A leucine on one of the target's helices lay at the heart of the starting interface, surrounded by binder side chains, with an aspartate next door. The target was a TusA family sulfurtransferase from Actinomycetes, and the binder a helical miniprotein of 75 residues. All structures and binding changes here came from computer prediction, with nothing measured at the bench.

Target: MDDHVSVESPVLVDGGDRACGELLLVLAHRMQSTAPGATVRLVATDPAAVLDLPAWCHLTGHRYLGSGHQADGRAHYDLQASTTPRATRSHEPWRLHDTTSSTSARERDPNS

Starting binder: SYEIRMLAREIRELLDEIEEKLGEKALEFKRISLDVLEMYKREARMYRNDPEWMKILALSMRNFISMLRAILANN

Predicted starting complex, target first:
């Protein structure tokens, strides 16, 4: 068989039918526990996700890789975790957090 | 389209207001958010004859506006 290969399978996040605001909160939380360079696959039905996710990746520094469809027809979106992401606040997924901890972005701070 | 231009104007106005309220703390956020606004404008130009895409674009822009308004309300 081939060389030993670390599986580059994406981390699957089931966004369900969540609207954008809640969808991005779930995604932001998962990205905090995702190793830099790893791929996250978000499954979601919100029609705005196709634009909200590239915009969110631009705000946070994550990389938007593209989209596709699951076997059952639901859309998925592939994102790559950045090595140097800009933090967002835990209840405002679009709002960048000052790296000096000027607000309560708890998910990013306690990772040590 | 008329709706997209109105939404883009509102985004810019909200970003200006956020900078006015937060000053130096908002500068990087505004710069990055203006890049997002430019993406919306490019999508509108590229797909101006695709009404379904324009509906999705408007929805995403409204989501972005809602976030900007929440920032203003909480500061």

The binder met the target through its second and third helices. Mutations always refer to the binder, and each mutant was built on, and compared with, the current lead, initially the starting design.

The first mutant combined p.Leu22Ile, at a first-helix position without stable target contact, with p.Ile32Asp, where the isoleucine had rested against target His58, Leu59 and Arg86. Computed binding went up sharply, and this became the current lead. The binder shifted, Ile22 stayed out of contact, and Asp32 only grazed target His58 and Leu59. An acid may have suited the neighborhood of target Arg86, but no salt bridge to it formed, and neither mutation was tested alone.

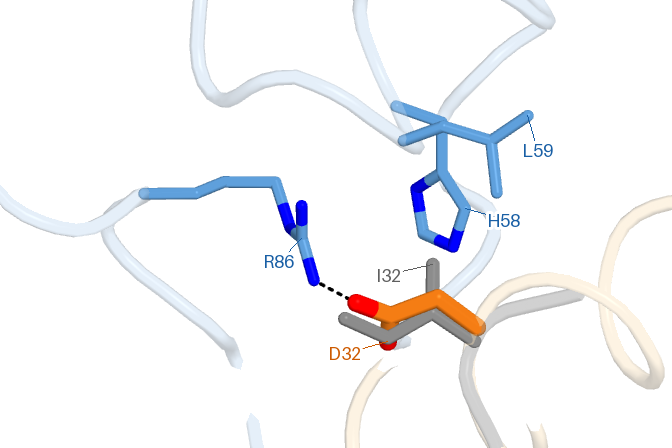
Position 32 in p.Ile32Asp near target His58, Leu59 and Arg86, with the old side chain gray, the new one orange and target residues blue. Here and below, any dashes link polar atoms that lie close in one sampled model; only those that persist from model to model count as bonds in the text.

In the current lead, Ile56 on the third helix leaned on target Leu51, and p.Ile56Met replaced it. The result was a large predicted loss. Met56 reached target Pro47 and Val50 instead, the binder moved, and its Trp53 lost target Val50. The compact, branched isoleucine probably seated the helix better.

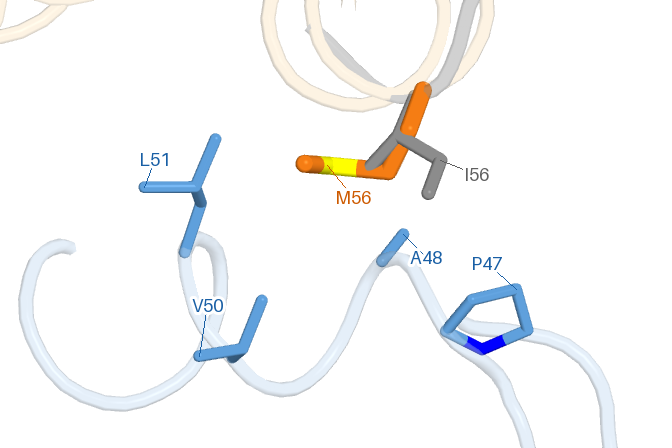
p.Ile56Met with target Pro47, Ala48, Val50 and Leu51.

Next, p.Ile56Arg changed the same Leu51 contact, together with p.Phe64Tyr, whose phenylalanine lay against target Leu59. Computed binding fell steeply. In a different binding arrangement, Arg56 formed a salt bridge with target Asp46 and Tyr64 met target Ala55. The new ion pair apparently could not replace the original hydrophobic fit.

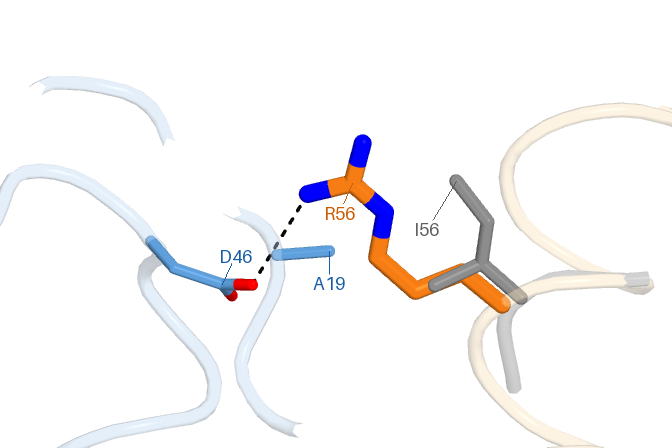
p.Ile56Arg with target Ala19 and Asp46.

Another mutant paired p.Phe29Tyr, on the second helix, with p.Ile56Asp; the old residues touched target Leu59 and Leu51, respectively. The pair was predicted to be very harmful. The binder docked differently, with Tyr29 making a backbone hydrogen bond to target His58 and Asp56 beside target Ala48. Either added polar group could have disturbed a greasy contact.

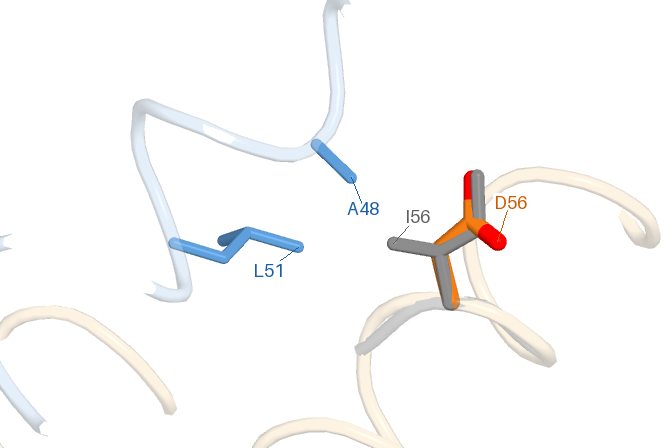
p.Ile56Asp with target Ala48 and Leu51.

The mutations p.Leu57Ala and p.Leu59Phe altered binder leucines that brushed target Leu51 and sat against target Ala48, respectively. A large predicted loss followed, and the binder could not be placed reliably. Shrinking one side chain while enlarging the other may have spoiled the third helix's fit.

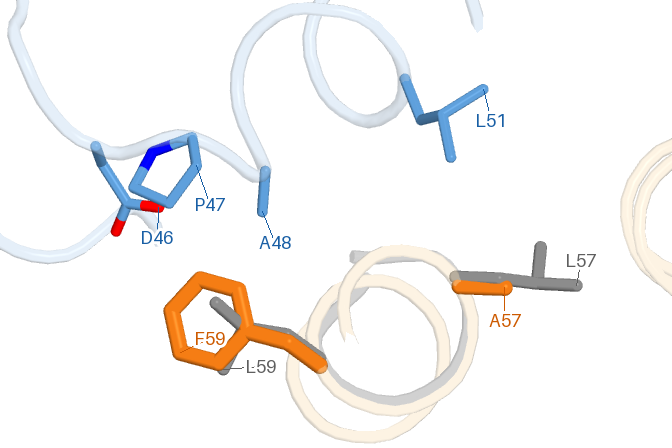
p.Leu57Ala and p.Leu59Phe with target Asp46, Pro47, Ala48 and Leu51.

On the second helix, Met39 pressed against target Leu51 and was changed by p.Met39Leu. This gave a clear predicted gain, and the mutant became the current lead. Leu39 touched target Leu51 only lightly, but the binder shifted and its Glu28 gained a salt bridge to target Arg86. The benefit was perhaps indirect, with the shorter side chain letting the helix settle.

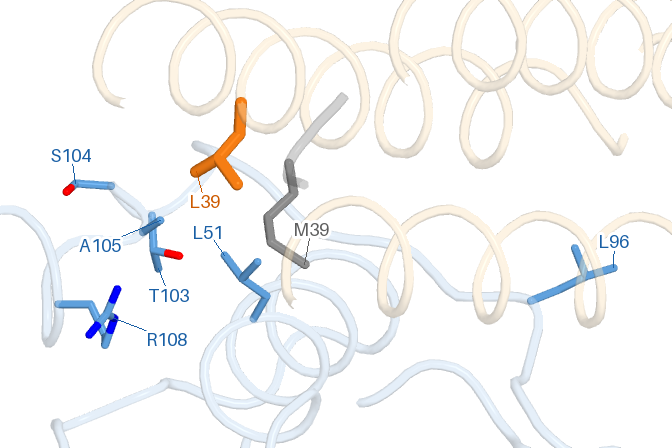
p.Met39Leu with target residues including Leu51 and Leu96.

Then came p.Trp53Phe with p.Ser60Lys. Trp53 had covered target Val50 and Leu51, while Ser60 touched target Leu51 and hydrogen-bonded to target Asp52. Computed binding dropped heavily, leaving no dependable model of the complex. Although lysine complements aspartate in charge, it may have been too long here, and the smaller ring at 53 could also have contributed.

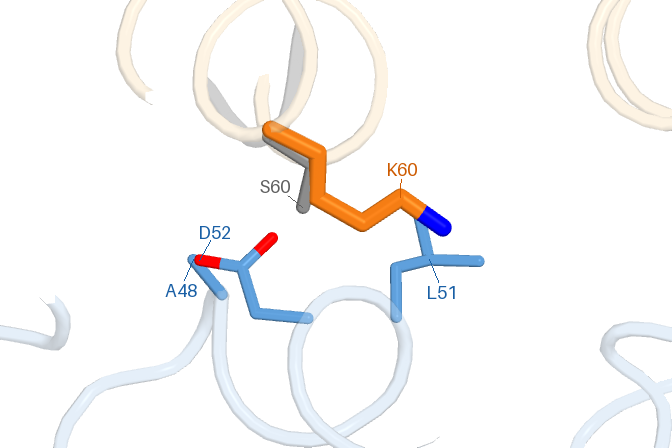
p.Ser60Lys with target Ala48, Leu51 and Asp52.

Binder Phe64 and Met67, both nestled against target Leu59 and Trp94, were changed by p.Phe64His and p.Met67Tyr. Together these were predicted to be strongly harmful. The docking became uncertain, plausibly because more polar rings suited this hydrophobic patch poorly.

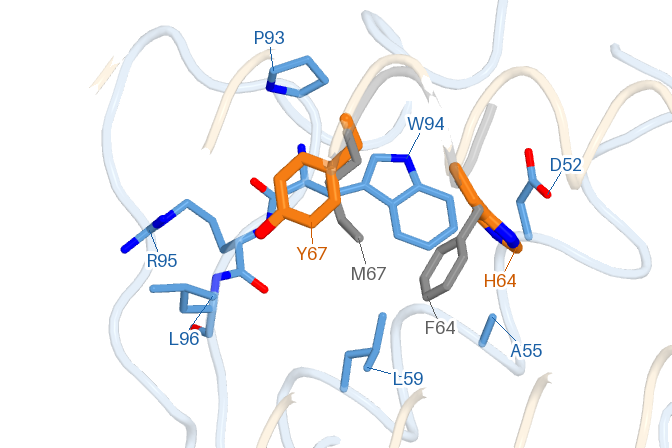
p.Phe64His and p.Met67Tyr with target residues including Leu59 and Trp94.

With p.Leu57Arg, a charge replaced a leucine that now sat firmly on target Leu51. The predicted loss was large. Arg57 paired with target Asp46 in another binding arrangement, echoing Arg56 earlier. Position 57 seemed more useful as nonpolar cover for target Leu51.

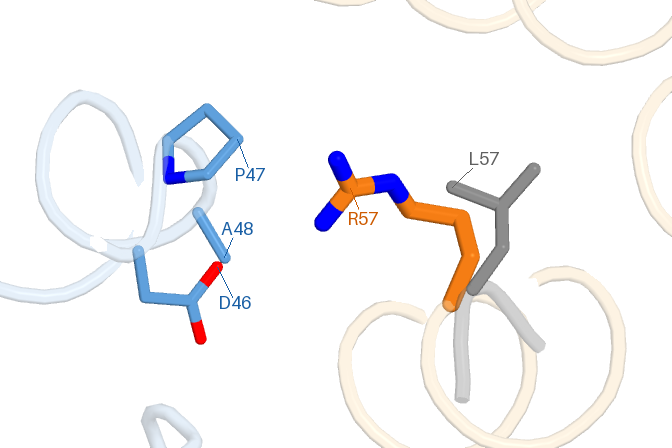
p.Leu57Arg with target Asp46, Pro47 and Ala48.

The combination of p.Phe29Leu and p.Trp53Glu removed rings from opposite ends of the interface, one against target Leu59 and Leu96, the other against target Val50 and Leu51. Computed binding went far down, and no trustworthy placement emerged. Lost aromatic surface was a likely cause, though the blame could not be divided.

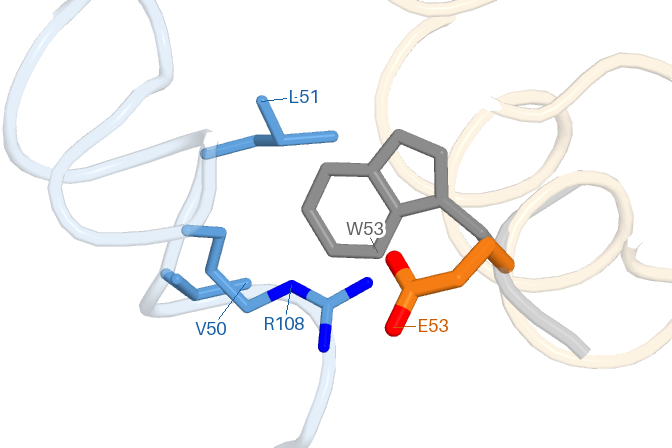
p.Trp53Glu with target Val50, Leu51 and Arg108.

Binder Asp35 lay against target His58 and hydrogen-bonded to it; p.Asp35Leu exchanged it for a hydrocarbon of similar shape. That brought a large predicted loss and an unreliable docking. A leucine side chain cannot hydrogen-bond, which suggested that this polar contact helped position the second helix.

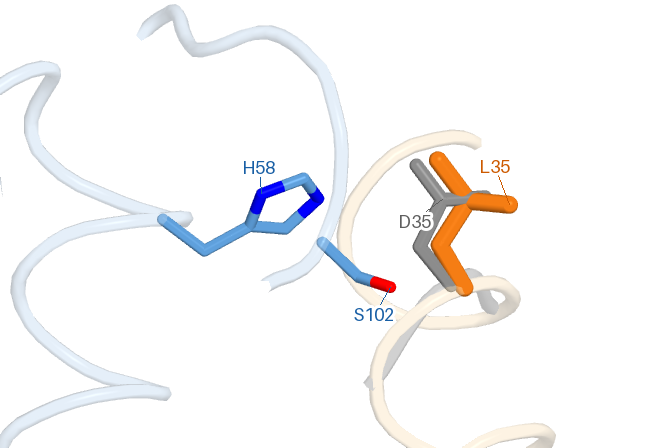
p.Asp35Leu with target His58 and Ser102.

At the end of the second helix, p.Tyr47Leu replaced a tyrosine that skimmed target Arg106 and Asp109. Computed binding went down, though not drastically. Leu47 made no lasting target contact and the binder shifted, so the tyrosine's light touch may have helped a little.

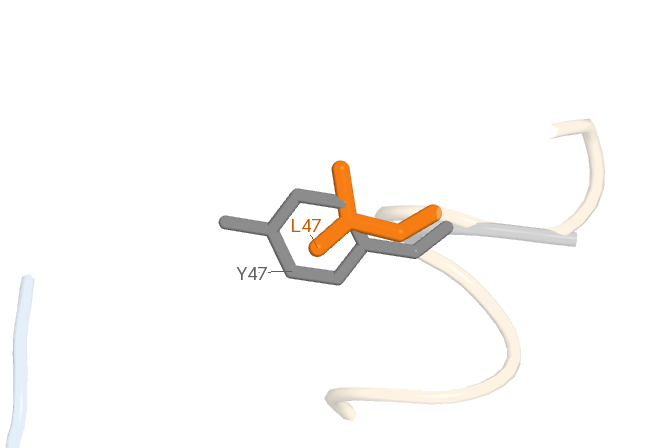
p.Tyr47Leu, with no target residue near enough to be drawn.

The single mutation p.Phe64Ile kept a hydrophobic residue where the ring had met target Leu59 and Trp94. It was predicted to be very harmful, and the binder's position became uncertain. Hydrophobicity alone was evidently insufficient; the ring's size and flat shape probably mattered.

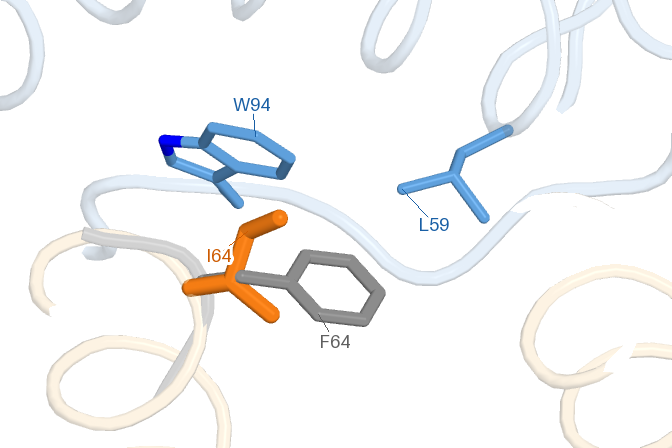
p.Phe64Ile with target Leu59 and Trp94.

In p.Ser33Arg with p.Leu39Arg, arginines replaced residues that lightly touched target Leu59 and Leu51, respectively. Computed binding declined sharply, with no convincing complex. Long, charged side chains may have crowded these nonpolar spots, though either could have been responsible.

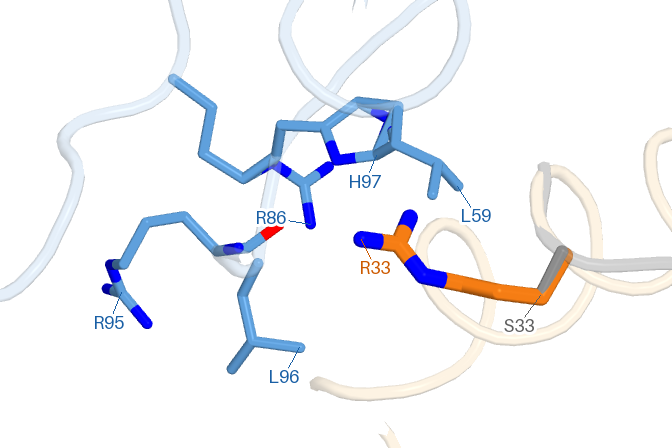
p.Ser33Arg with target residues including Leu59, Arg86 and Leu96.

Position 64 was changed again by p.Phe64Asp, swapping the ring on target Leu59 and Trp94 for an acid. The outcome was a large predicted loss. The binder adopted a different arrangement, with Asp64 against target Leu51 and close to the like-charged target Asp52. Repulsion may have added to the cost of losing the ring.

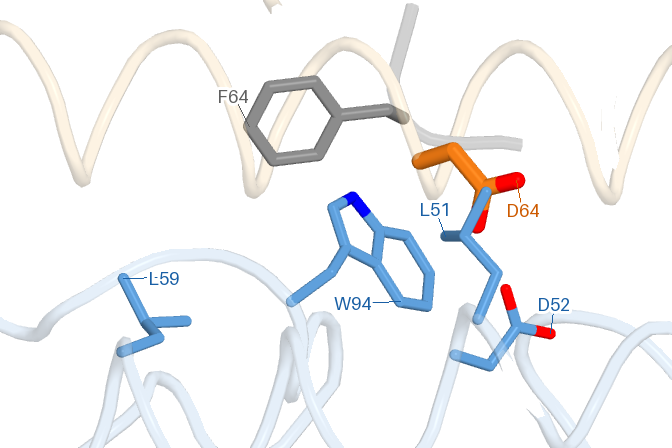
p.Phe64Asp with target Leu51, Asp52, Leu59 and Trp94.

The mutation p.Glu43Gln, at a position by then without regular target contact, accompanied p.Phe64Met at the target's Leu59 and Trp94 patch. Computed binding was much lower and the docking unresolved. This fitted a need for phenylalanine at 64, although an effect of Gln43 could not be excluded.

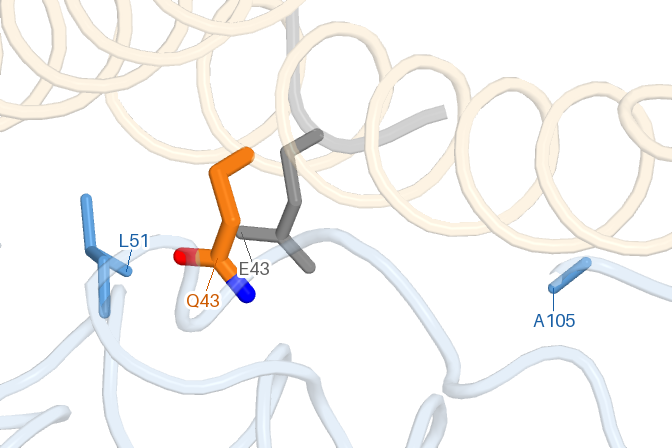
p.Glu43Gln with target Leu51 and Ala105.

With p.Trp53Tyr, a smaller aromatic replaced the tryptophan spanning target Val50 and Leu51. This was predicted to be moderately harmful. The binder shifted and Tyr53 only brushed target Leu51, suggesting that the broad indole was needed to cover both residues.

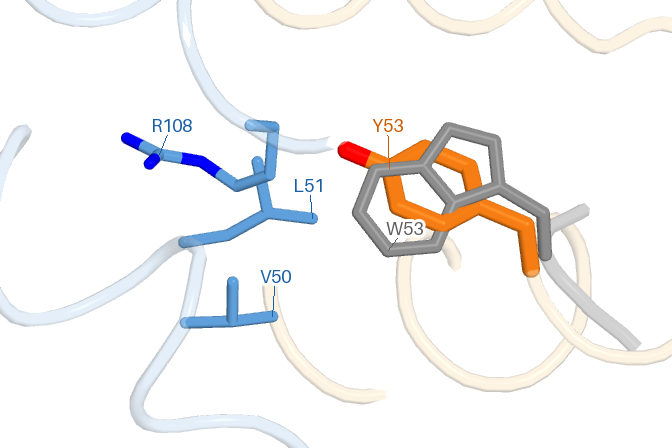
p.Trp53Tyr with target Val50, Leu51 and Arg108.

In p.Tyr40Phe, a hydroxyl was removed from a second-helix residue in slight contact with target Ala55. Computed binding went down a long way. The binder shifted, but Phe40 kept the same faint touch, so the contacts did not explain the loss.

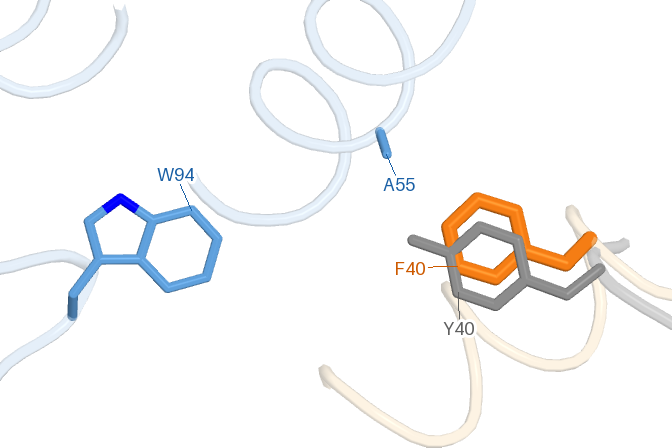
p.Tyr40Phe with target Ala55 and Trp94.

The best design overall carried p.Leu22Ile, p.Ile32Asp and p.Met39Leu. Its predicted binding was far better than the start's, and its interface was modelled with confidence.

Final binder: SYEIRMLAREIRELLDEIEEKIGEKALEFKRDSLDVLELYKREARMYRNDPEWMKILALSMRNFISMLRAILANN

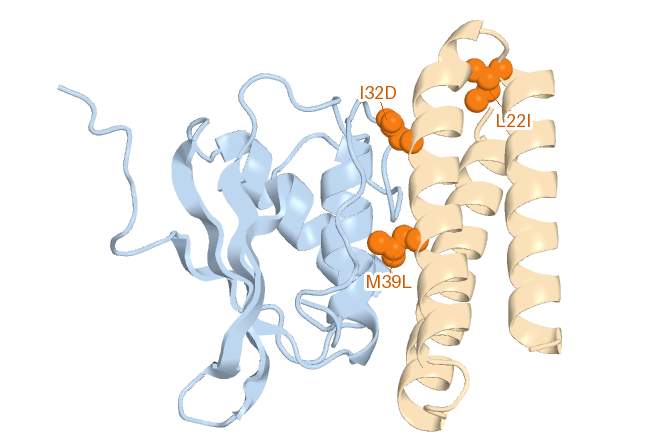
The whole final complex, with the target pale blue, the binder pale orange and side chains that differ from the start as orange spheres.

The predictions favored close nonpolar cover of two target patches. Around target Pro47, Ala48, Val50 and Leu51, that meant a broad tryptophan at binder position 53 and branched aliphatics at 56, 57 and 59. Around target Leu59, Trp94 and Leu96, it meant phenylalanine at 64, supported by Phe29, Val36 and Met67. The favored design also had short polar partners, Asp35 for target His58 and Ser60 and Asn63 for target Asp52, plus Glu28 for target Arg86. Leucine beat methionine at 39, the tyrosines at 40 and 47 were worth keeping, and Asp32 was favored at least in combination with Ile22. The predictions argued against shrinking the aromatics at 53 and 64, making position 35 nonpolar, or putting charges on the hydrophobic patches, even when an arginine could reach target Asp46.